# Designing a minibinder for an archaeal nucleotidyltransferase

The target is a nucleotidyltransferase from Archaea: MGKTVLTGGVFDILHPGHVKLLKKGKKLAGRGGKLIVVIARDETVIGRRGRRPVFNERYRKMLVENLKPVDEAVLGYKDVDKGLRKILERFKPDIILFGYDQNELRGKVGKIVKELNLKCRLIKAPRYKFTYGYSSSDVKRMVQASLR

The starting minibinder is: SQEMEVEVELEGGVKLRATDTIGLERGSPNSRLTARFERLDGEPPRHELTLTSDSEEELDDVADEIAAAAQEARTIDELLAAARRIIERARRRQ

The predicted pose of the binder on its target:
């Protein structure tokens, strides 16, 4: 029986770690299941990080929704706390998959899952590392170095 | 090579790091998964399991299963038993 899996993030400059996370999400969904990805709004990223993402939210959504594991990508909400409730009510996922560094978000979602009495498993992905660092920060650093 | 890592807290406040490394075997078309289980405080024992395959996809799947088991295990014995079962099942399919 296929499951609905929800995951979310910024997904700025895509890298292999993003692909591994999304493949895990699709595998958790199983045959006939769906992976839905929530893309953080630009305003949310600016508010949290103090700077704009490299790609705006429409570009990040377009890139993510075209990755093989992804069945649907949607934009999140500017008000993250209210938006999380709306997203959970809309999709009623069977599983919510969090990246290794999303503990605060996992805590917020856990409270809402309890409040809504949802039957939903919260799963944390492992930290994915590669011989060559390929986070968005790593890519920016590498580009900066190459311009010298 | 690639590495997959999860840190978990087991019963009794024991903090554990489960690390899966996948890399090519020297002089072979095969790849090797090495799964390590180590306490964060550095105390013994340290445990290591391996699996060799010509399919990196299979090793990725096994690593994912081990990482999931680590997040649900209550004790290191439960985790090791689950990890051994996952690896033995994969070997039988080869």
């Amino acid at each position: 029986m296929g499951k609905t899996v929800l995951t979310g993030g910024v997904f700025d400059i895509l890298h292999p770690g993003h692909v591994k996370l999304l493949k895990k999400g699709k595998k958790l969904a199983g045959r006939g299941g769906k992976l839905i990805v929530v893309i953080a709004r630009d305003e949310t990223v600016i508010g949290r990080r103090g700077r704009r993402p490299v790609f705006n939210e429409r570009y990040r959504k377009m890139l993510v929704e075209n990755l093989k594991p992804v069945d649907e990508a949607v934009l999140g909400y500017k008000d993250v706390d209210k938006g999380l409730r709306k997203i959970l009510e809309r999709f009623k996922p069977d599983i919510i998959l969090f990246g290794y560094d999303q503990n605060e978000l996992r805590g917020k979602v856990g409270k809402i899952v309890k409040e809504l009495n949802l039957k939903c498993r919260l799963i944390k992905a492992p930290r994915y590392k590669f011989t060559y660092g390929y986070s968005s920060s790593d890519v920016k650093r590498m580009v900066q170095a190459s311009l010298r | 090579s690639q590495e997959m890592e999860v840190e978990v807290e087991l019963e009794g406040g024991v903090k554990l790091r489960a690390t899966d490394t996948i890399g090519l075997e020297r002089g072979s078309p095969n790849s090797r998964l090495t799964a390590r289980f180590e306490r964060l405080d550095g105390e013994p024992p340290r445990h290591e399991l391996t699996l060799t395959s010509d399919s990196e996809e299979e090793l990725d799947d096994v690593a994912d299963e081990i990482a999931a088991a680590a997040q649900e295990a209550r004790t290191i014995d439960e985790l090791l038993a689950a990890a051994r079962r996952i690896i033995e099942r994969a070997r039988r399919r080869q």

All structures and binding effects here come from computation, not from measurement.

1. Does Glu5Arg with Asp61Gln compromise predicted binding? Yes, it does. The mutations remove negative charges from the binder's first strand and first helix, and add a positive one to the strand. Neither design has a reliable modelled position on the target, so contacts cannot explain the loss. The starting design remains the baseline.

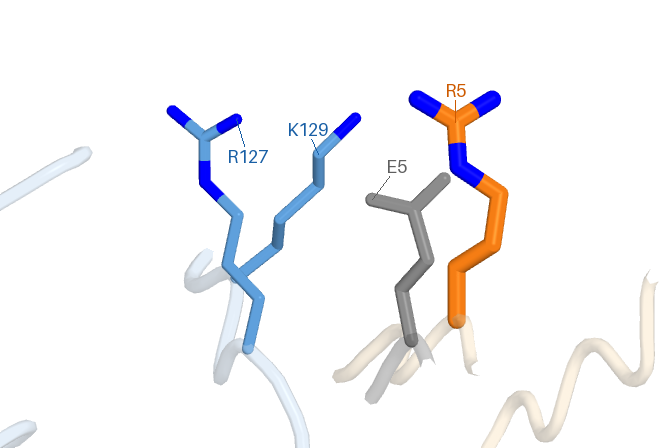
Glu5Arg near target Arg127 and Lys129, with the old side chain in gray, the new one in orange and target residues in blue. These views use one predicted model apiece and draw its polar contacts as dashes; some don't hold up in repeat predictions, and the text doesn't count them.

2. Would Leu24Phe with Asp64Glu help or hurt the predicted interaction? Help, a great deal. The binder now settles into a definite position. Glu64, on its first helix, forms a salt bridge with target Lys24 and both hydrogen-bonds to and rests against target Tyr128. Glutamate is one carbon longer than aspartate, which may supply the necessary reach. Phe24, in a binder loop, makes no lasting contact, though it could contribute indirectly. This mutant becomes the baseline.

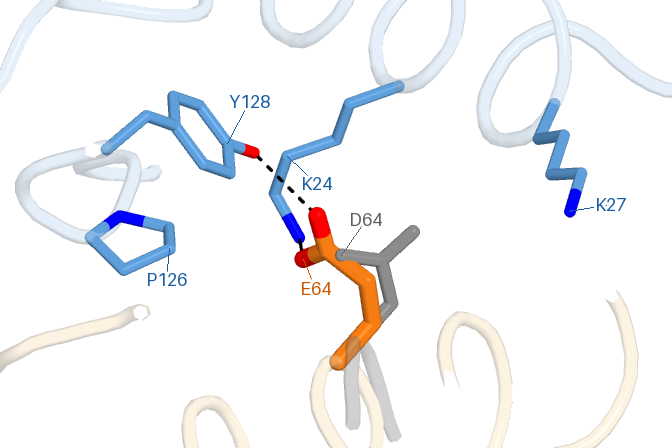
Asp64Glu with target Lys24, Lys27, Pro126 and Tyr128.

3. Is the mutant with Glu3Asp, Glu5Asp, Asp61Lys and Gln71Glu expected to bind worse? Yes, much worse, with no dependable placement. In the baseline, binder Glu3 and Glu5 pair backbone to backbone with target Lys129 and Arg127, and Glu5 also salt-bridges Lys129. On the helix, Asp61 salt-bridges target Lys27 and Gln71 hydrogen-bonds to the backbone of target Lys124. Aspartate is a poor strand former, and Lys61 would face a like charge, so either could be responsible.

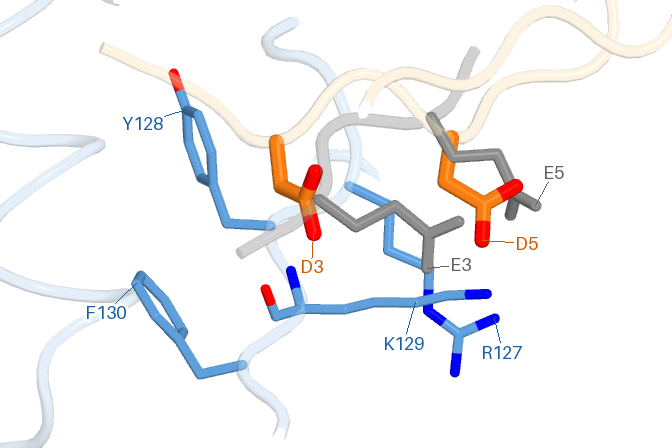
Glu3Asp and Glu5Asp, laid onto the baseline's pose, with target Arg127, Tyr128, Lys129 and Phe130.

4. True or false: combining Met4Glu, Val6Tyr, Asp61Thr and Ala67Val strengthens predicted binding. False; it gets far weaker, and the binder's position becomes uncertain. Binder Met4, Val6 and Ala67 all nestle against target Pro126 in the baseline, with Met4 also touching Tyr128. Adding a charge and extra bulk probably disrupts this nonpolar cluster, while Thr61 cannot keep the salt bridge to target Lys27.

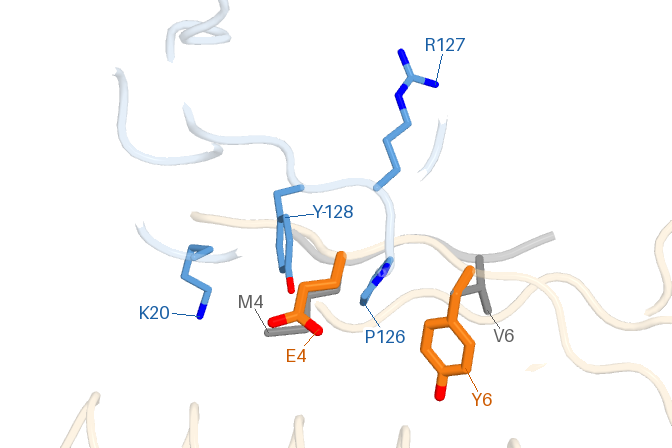
Met4Glu and Val6Tyr with target Lys20, Pro126, Arg127 and Tyr128.

5. Might Gly23His, Arg26Pro, Ala68Asp and Gln71Asn make this a weaker binder? Not weaker; it is predicted to be stronger. Ala68 had no stable partner, whereas Asp68 joins Glu64 in pairing with target Lys24. The shorter Asn71 keeps the hydrogen bond to the target's Lys124 backbone, and binder positions 23 and 26 have no consistent contact before or after. The new salt bridge is a plausible cause, although it is not tested alone. All four mutations enter the baseline.

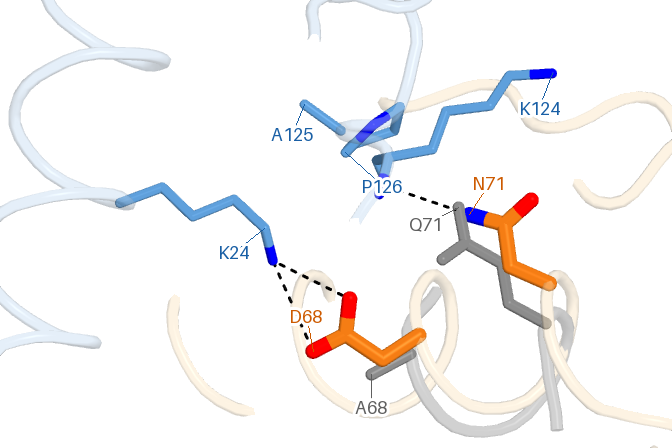
Gln71Asn and Ala68Asp with target Lys24, Lys124, Ala125 and Pro126.

6. Does Glu5Gln with Glu64Met compromise binding in the model? Yes, severely. Gln5 keeps its backbone pairing with target Arg127, but the salt bridge to Lys129 becomes an ordinary hydrogen bond. Met64 still lies against target Lys24 and Tyr128, yet offers neither glutamate's salt bridge nor its hydrogen bond. Filling the space is apparently not enough: charge seems to matter at one or both positions.

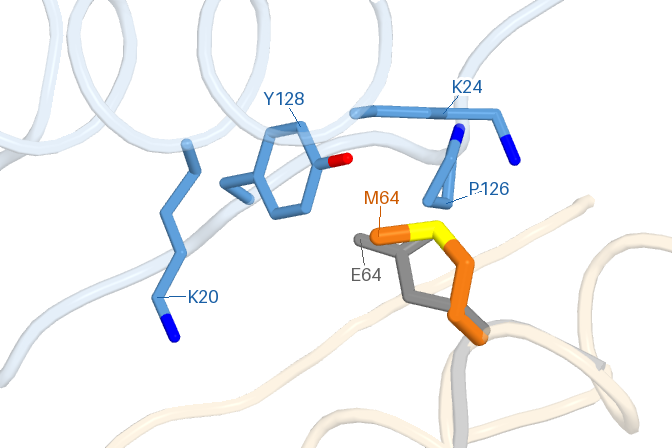
Glu64Met with target Lys20, Lys24, Pro126 and Tyr128.

7. Would Glu3Met with Ala67Phe help or hurt? Hurt, badly, according to the prediction. Met3 keeps the backbone bond to target Lys129 and also leans on that residue. Phe67 touches target Lys24 and Ala125 as well as Pro126, alanine's partner. Elsewhere, however, binder Glu5 loses its salt bridge to Lys129, Val6 leaves Pro126, and Glu64 stops packing against Tyr128. The large ring may wedge the surfaces apart, costing more than it gains.

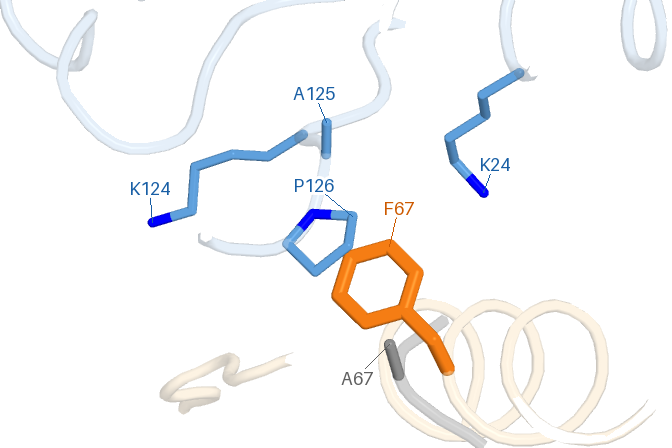
Ala67Phe with target Lys24, Lys124, Ala125 and Pro126.

8. Is the mutant with Gln2Arg, Glu3Phe, Glu57Arg and Asp60Tyr predicted to bind worse? Yes, far worse, and it finds no convincing position. In the baseline, binder Gln2 rests on target Phe130, Glu3 pairs with the Lys129 backbone, and Asp60 salt-bridges Lys20; Glu57 has no regular partner. Tyrosine cannot replace that salt bridge, and the mutations together make the binder much less negative, which probably suits this lysine-rich site poorly.

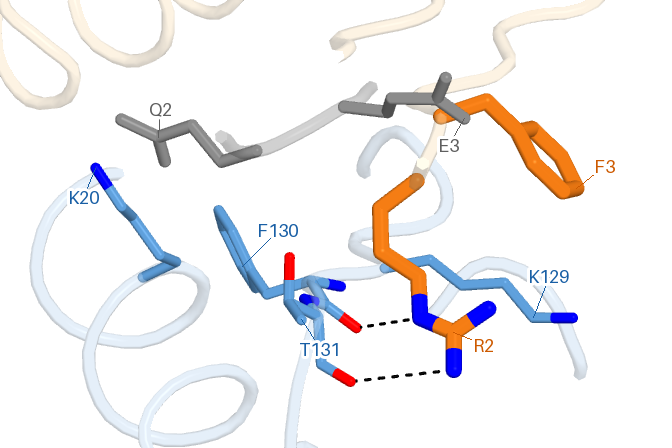
Glu3Phe and Gln2Arg with target Lys20, Lys129, Phe130 and Thr131.

9. True or false: restoring starting residues through His23Gly, Phe24Leu, Glu64Asp and Asn71Gln strengthens binding. False; predicted binding falls sharply. Asp64 pairs with target Lys27, giving up Glu64's hold on Lys24 and Tyr128. Gln71 keeps the bond to the target's Lys124 backbone, binder positions 23 and 24 still make no lasting contact, and Glu3 gains some packing on target Lys129. Echoing the second mutant, this suggests that length matters at position 64, though binder position 24 changes both times too.

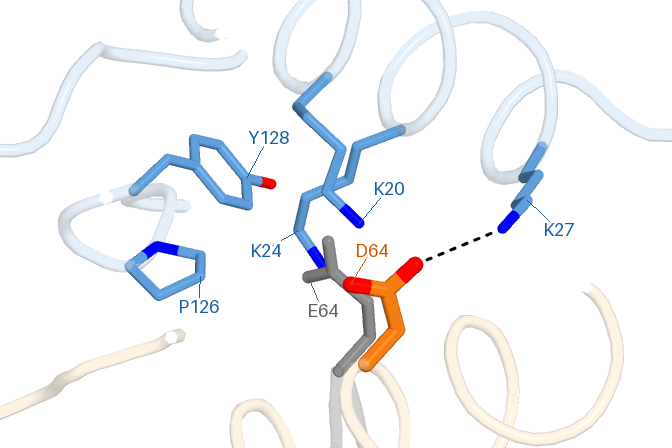
Glu64Asp with target Lys20, Lys24, Lys27, Pro126 and Tyr128.

10. Might Glu3Thr with Glu5Lys make this a weaker binder? Yes, a much weaker one is predicted. Both strand positions keep their backbone hydrogen bonds. But where Glu5 salt-bridged target Lys129, Lys5 rests against Arg127 and brings its positive charge close to both of those basic residues. Repulsion is the likely problem.

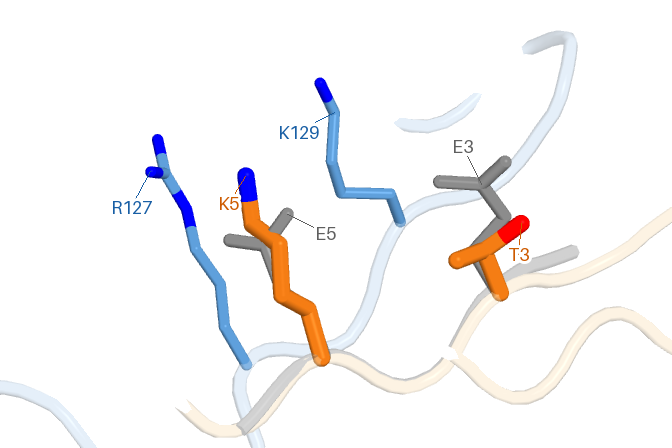
Glu5Lys and Glu3Thr with target Arg127 and Lys129.

11. Does Glu3Ala with Glu5Lys compromise predicted binding? Yes, heavily, and this time the strand pairing with target Arg127 and Lys129 gives way to an uncertain placement. The charge reversal at binder position 5 is again the suspect. Alanine favors strands less than threonine does, which might explain why this mutant loses its position while the previous one holds it.

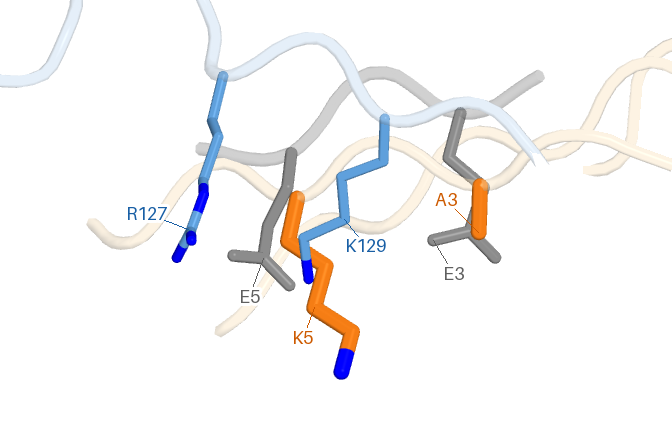
Glu5Lys and Glu3Ala, laid onto the baseline's pose, with target Arg127 and Lys129.

12. Would Ser1Val with Val6Met help or hurt the modelled interaction? Hurt. Val1, at the binder's tip, keeps serine's backbone hydrogen bonds to target Thr131. Met6 still touches target Pro126 and also reaches Lys124. The contacts do not account for the decline, although trading a compact, strand-favoring valine for a flexible methionine could carry a cost.

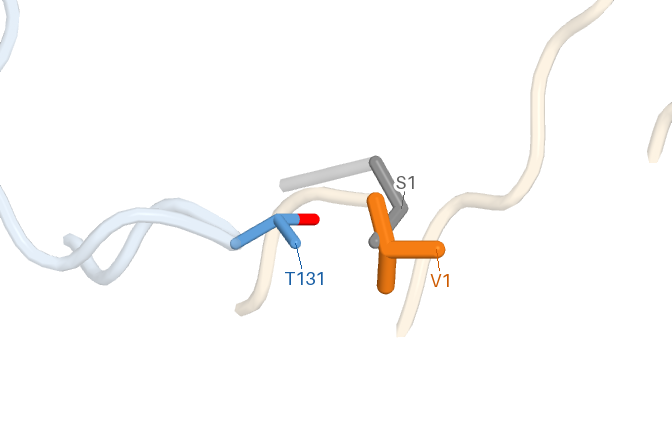
Ser1Val with target Thr131.

13. Is the mutant with Glu3Met, Glu57Met, Asp60Thr and Asp68Met expected to bind worse? Yes, by a wide margin, with no reliable binding position. Four acidic side chains become neutral. Binder Asp60 and Asp68 had salt-bridged target Lys20 and Lys24, making them likelier causes than Glu3, which bonds through its backbone, or Glu57, which has no stable contact.

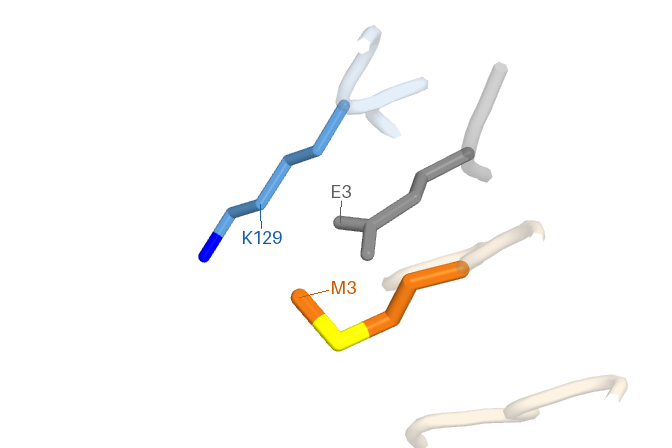
Glu3Met with target Lys129.

14. True or false: Glu3Gln with Glu57Arg strengthens binding. False; predicted binding is essentially unchanged. Gln3 makes the same backbone bond to target Lys129, and binder position 57, on the helix, remains without a steady partner. Negative charge therefore seems dispensable at these positions, where it forms no salt bridge. The baseline stays as it is.

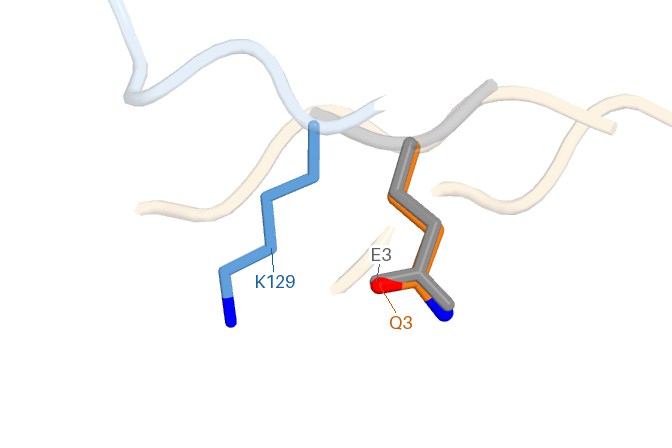
Glu3Gln with target Lys129.

15. Might Met4Phe with Asp20Thr make this a weaker binder? No, the prediction is for a stronger one. Phe4 keeps methionine's packing against target Pro126 and Tyr128 and extends it to Lys20. A flat aromatic ring plausibly fits well among a proline, a tyrosine and a lysine's hydrocarbon stem. Binder position 20 has no lasting target contact either way, but threonine may steady the second strand, so the credit cannot be divided. Both mutations join the baseline.

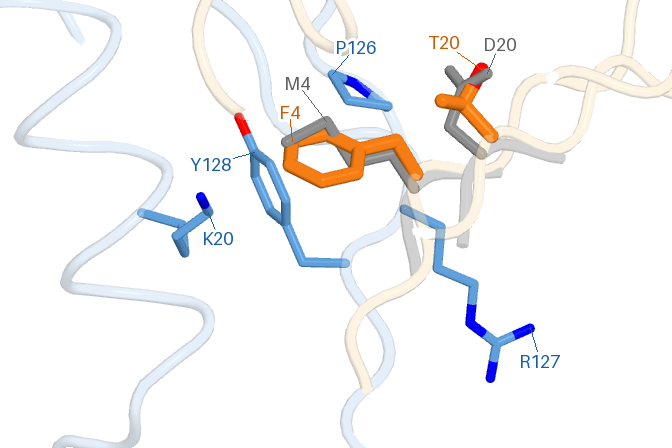
Met4Phe and Asp20Thr with target Lys20, Pro126, Arg127 and Tyr128.

16. Do Glu3Phe, Asp60Thr, Asp61Asn and Asp68Thr together compromise predicted binding? Yes, greatly, leaving no trustworthy placement. The helix loses the aspartates that paired with target Lys20, Lys27 and Lys24, and neutral side chains cannot form those salt bridges. That probably matters more than the change at binder position 3, whose bond to target Lys129 runs through the backbone.

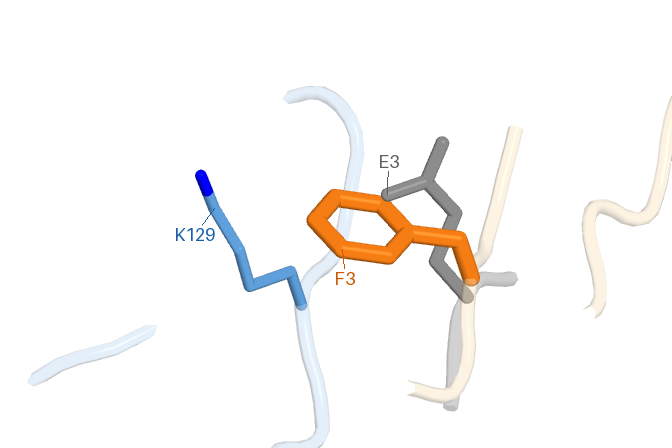
Glu3Phe with target Lys129.

The best design overall is the fifteenth mutant, which has a confidently modelled interface and is predicted to bind far better than the start. It carries Met4Phe, Asp20Thr, Gly23His, Leu24Phe, Arg26Pro, Asp64Glu, Ala68Asp and Gln71Asn.

Its sequence is: SQEFEVEVELEGGVKLRATTTIHFEPGSPNSRLTARFERLDGEPPRHELTLTSDSEEELDDVAEEIADAANEARTIDELLAAARRIIERARRRQ

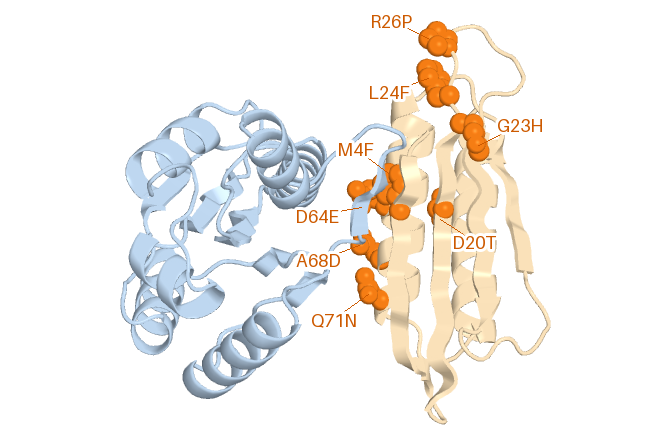
The final complex, with the target in pale blue, the binder in pale orange and side chains that differ from the start as orange spheres.

For this target, the predictions favor a binder strand that pairs with the backbone of Arg127, Lys129 and Thr131, beside an acidic helix. On that helix, Asp60 meets target Lys20, Asp61 meets Lys27, Glu64 and Asp68 share Lys24, and Glu72 meets Arg121. Glutamate looks best at position 64, where it also engages target Tyr128, and at strand position 5, opposite Lys129. Binder Asn71 adds a hydrogen bond to the target's Lys124 backbone, and Gln2 rests on Phe130.

Around target Pro126, the predictions favor a snug nonpolar cluster: an aromatic ring at binder position 4, a compact valine at 6 and a small alanine at 67. Positions 3 and 57 tolerate at least glutamine and arginine, respectively. They disfavor positive charge at position 5, neutralizing the salt-bridging acids, shortening Glu64, and extra bulk at 6 or 67. Because the mutations always come in groups, each of these single-position preferences is an inference.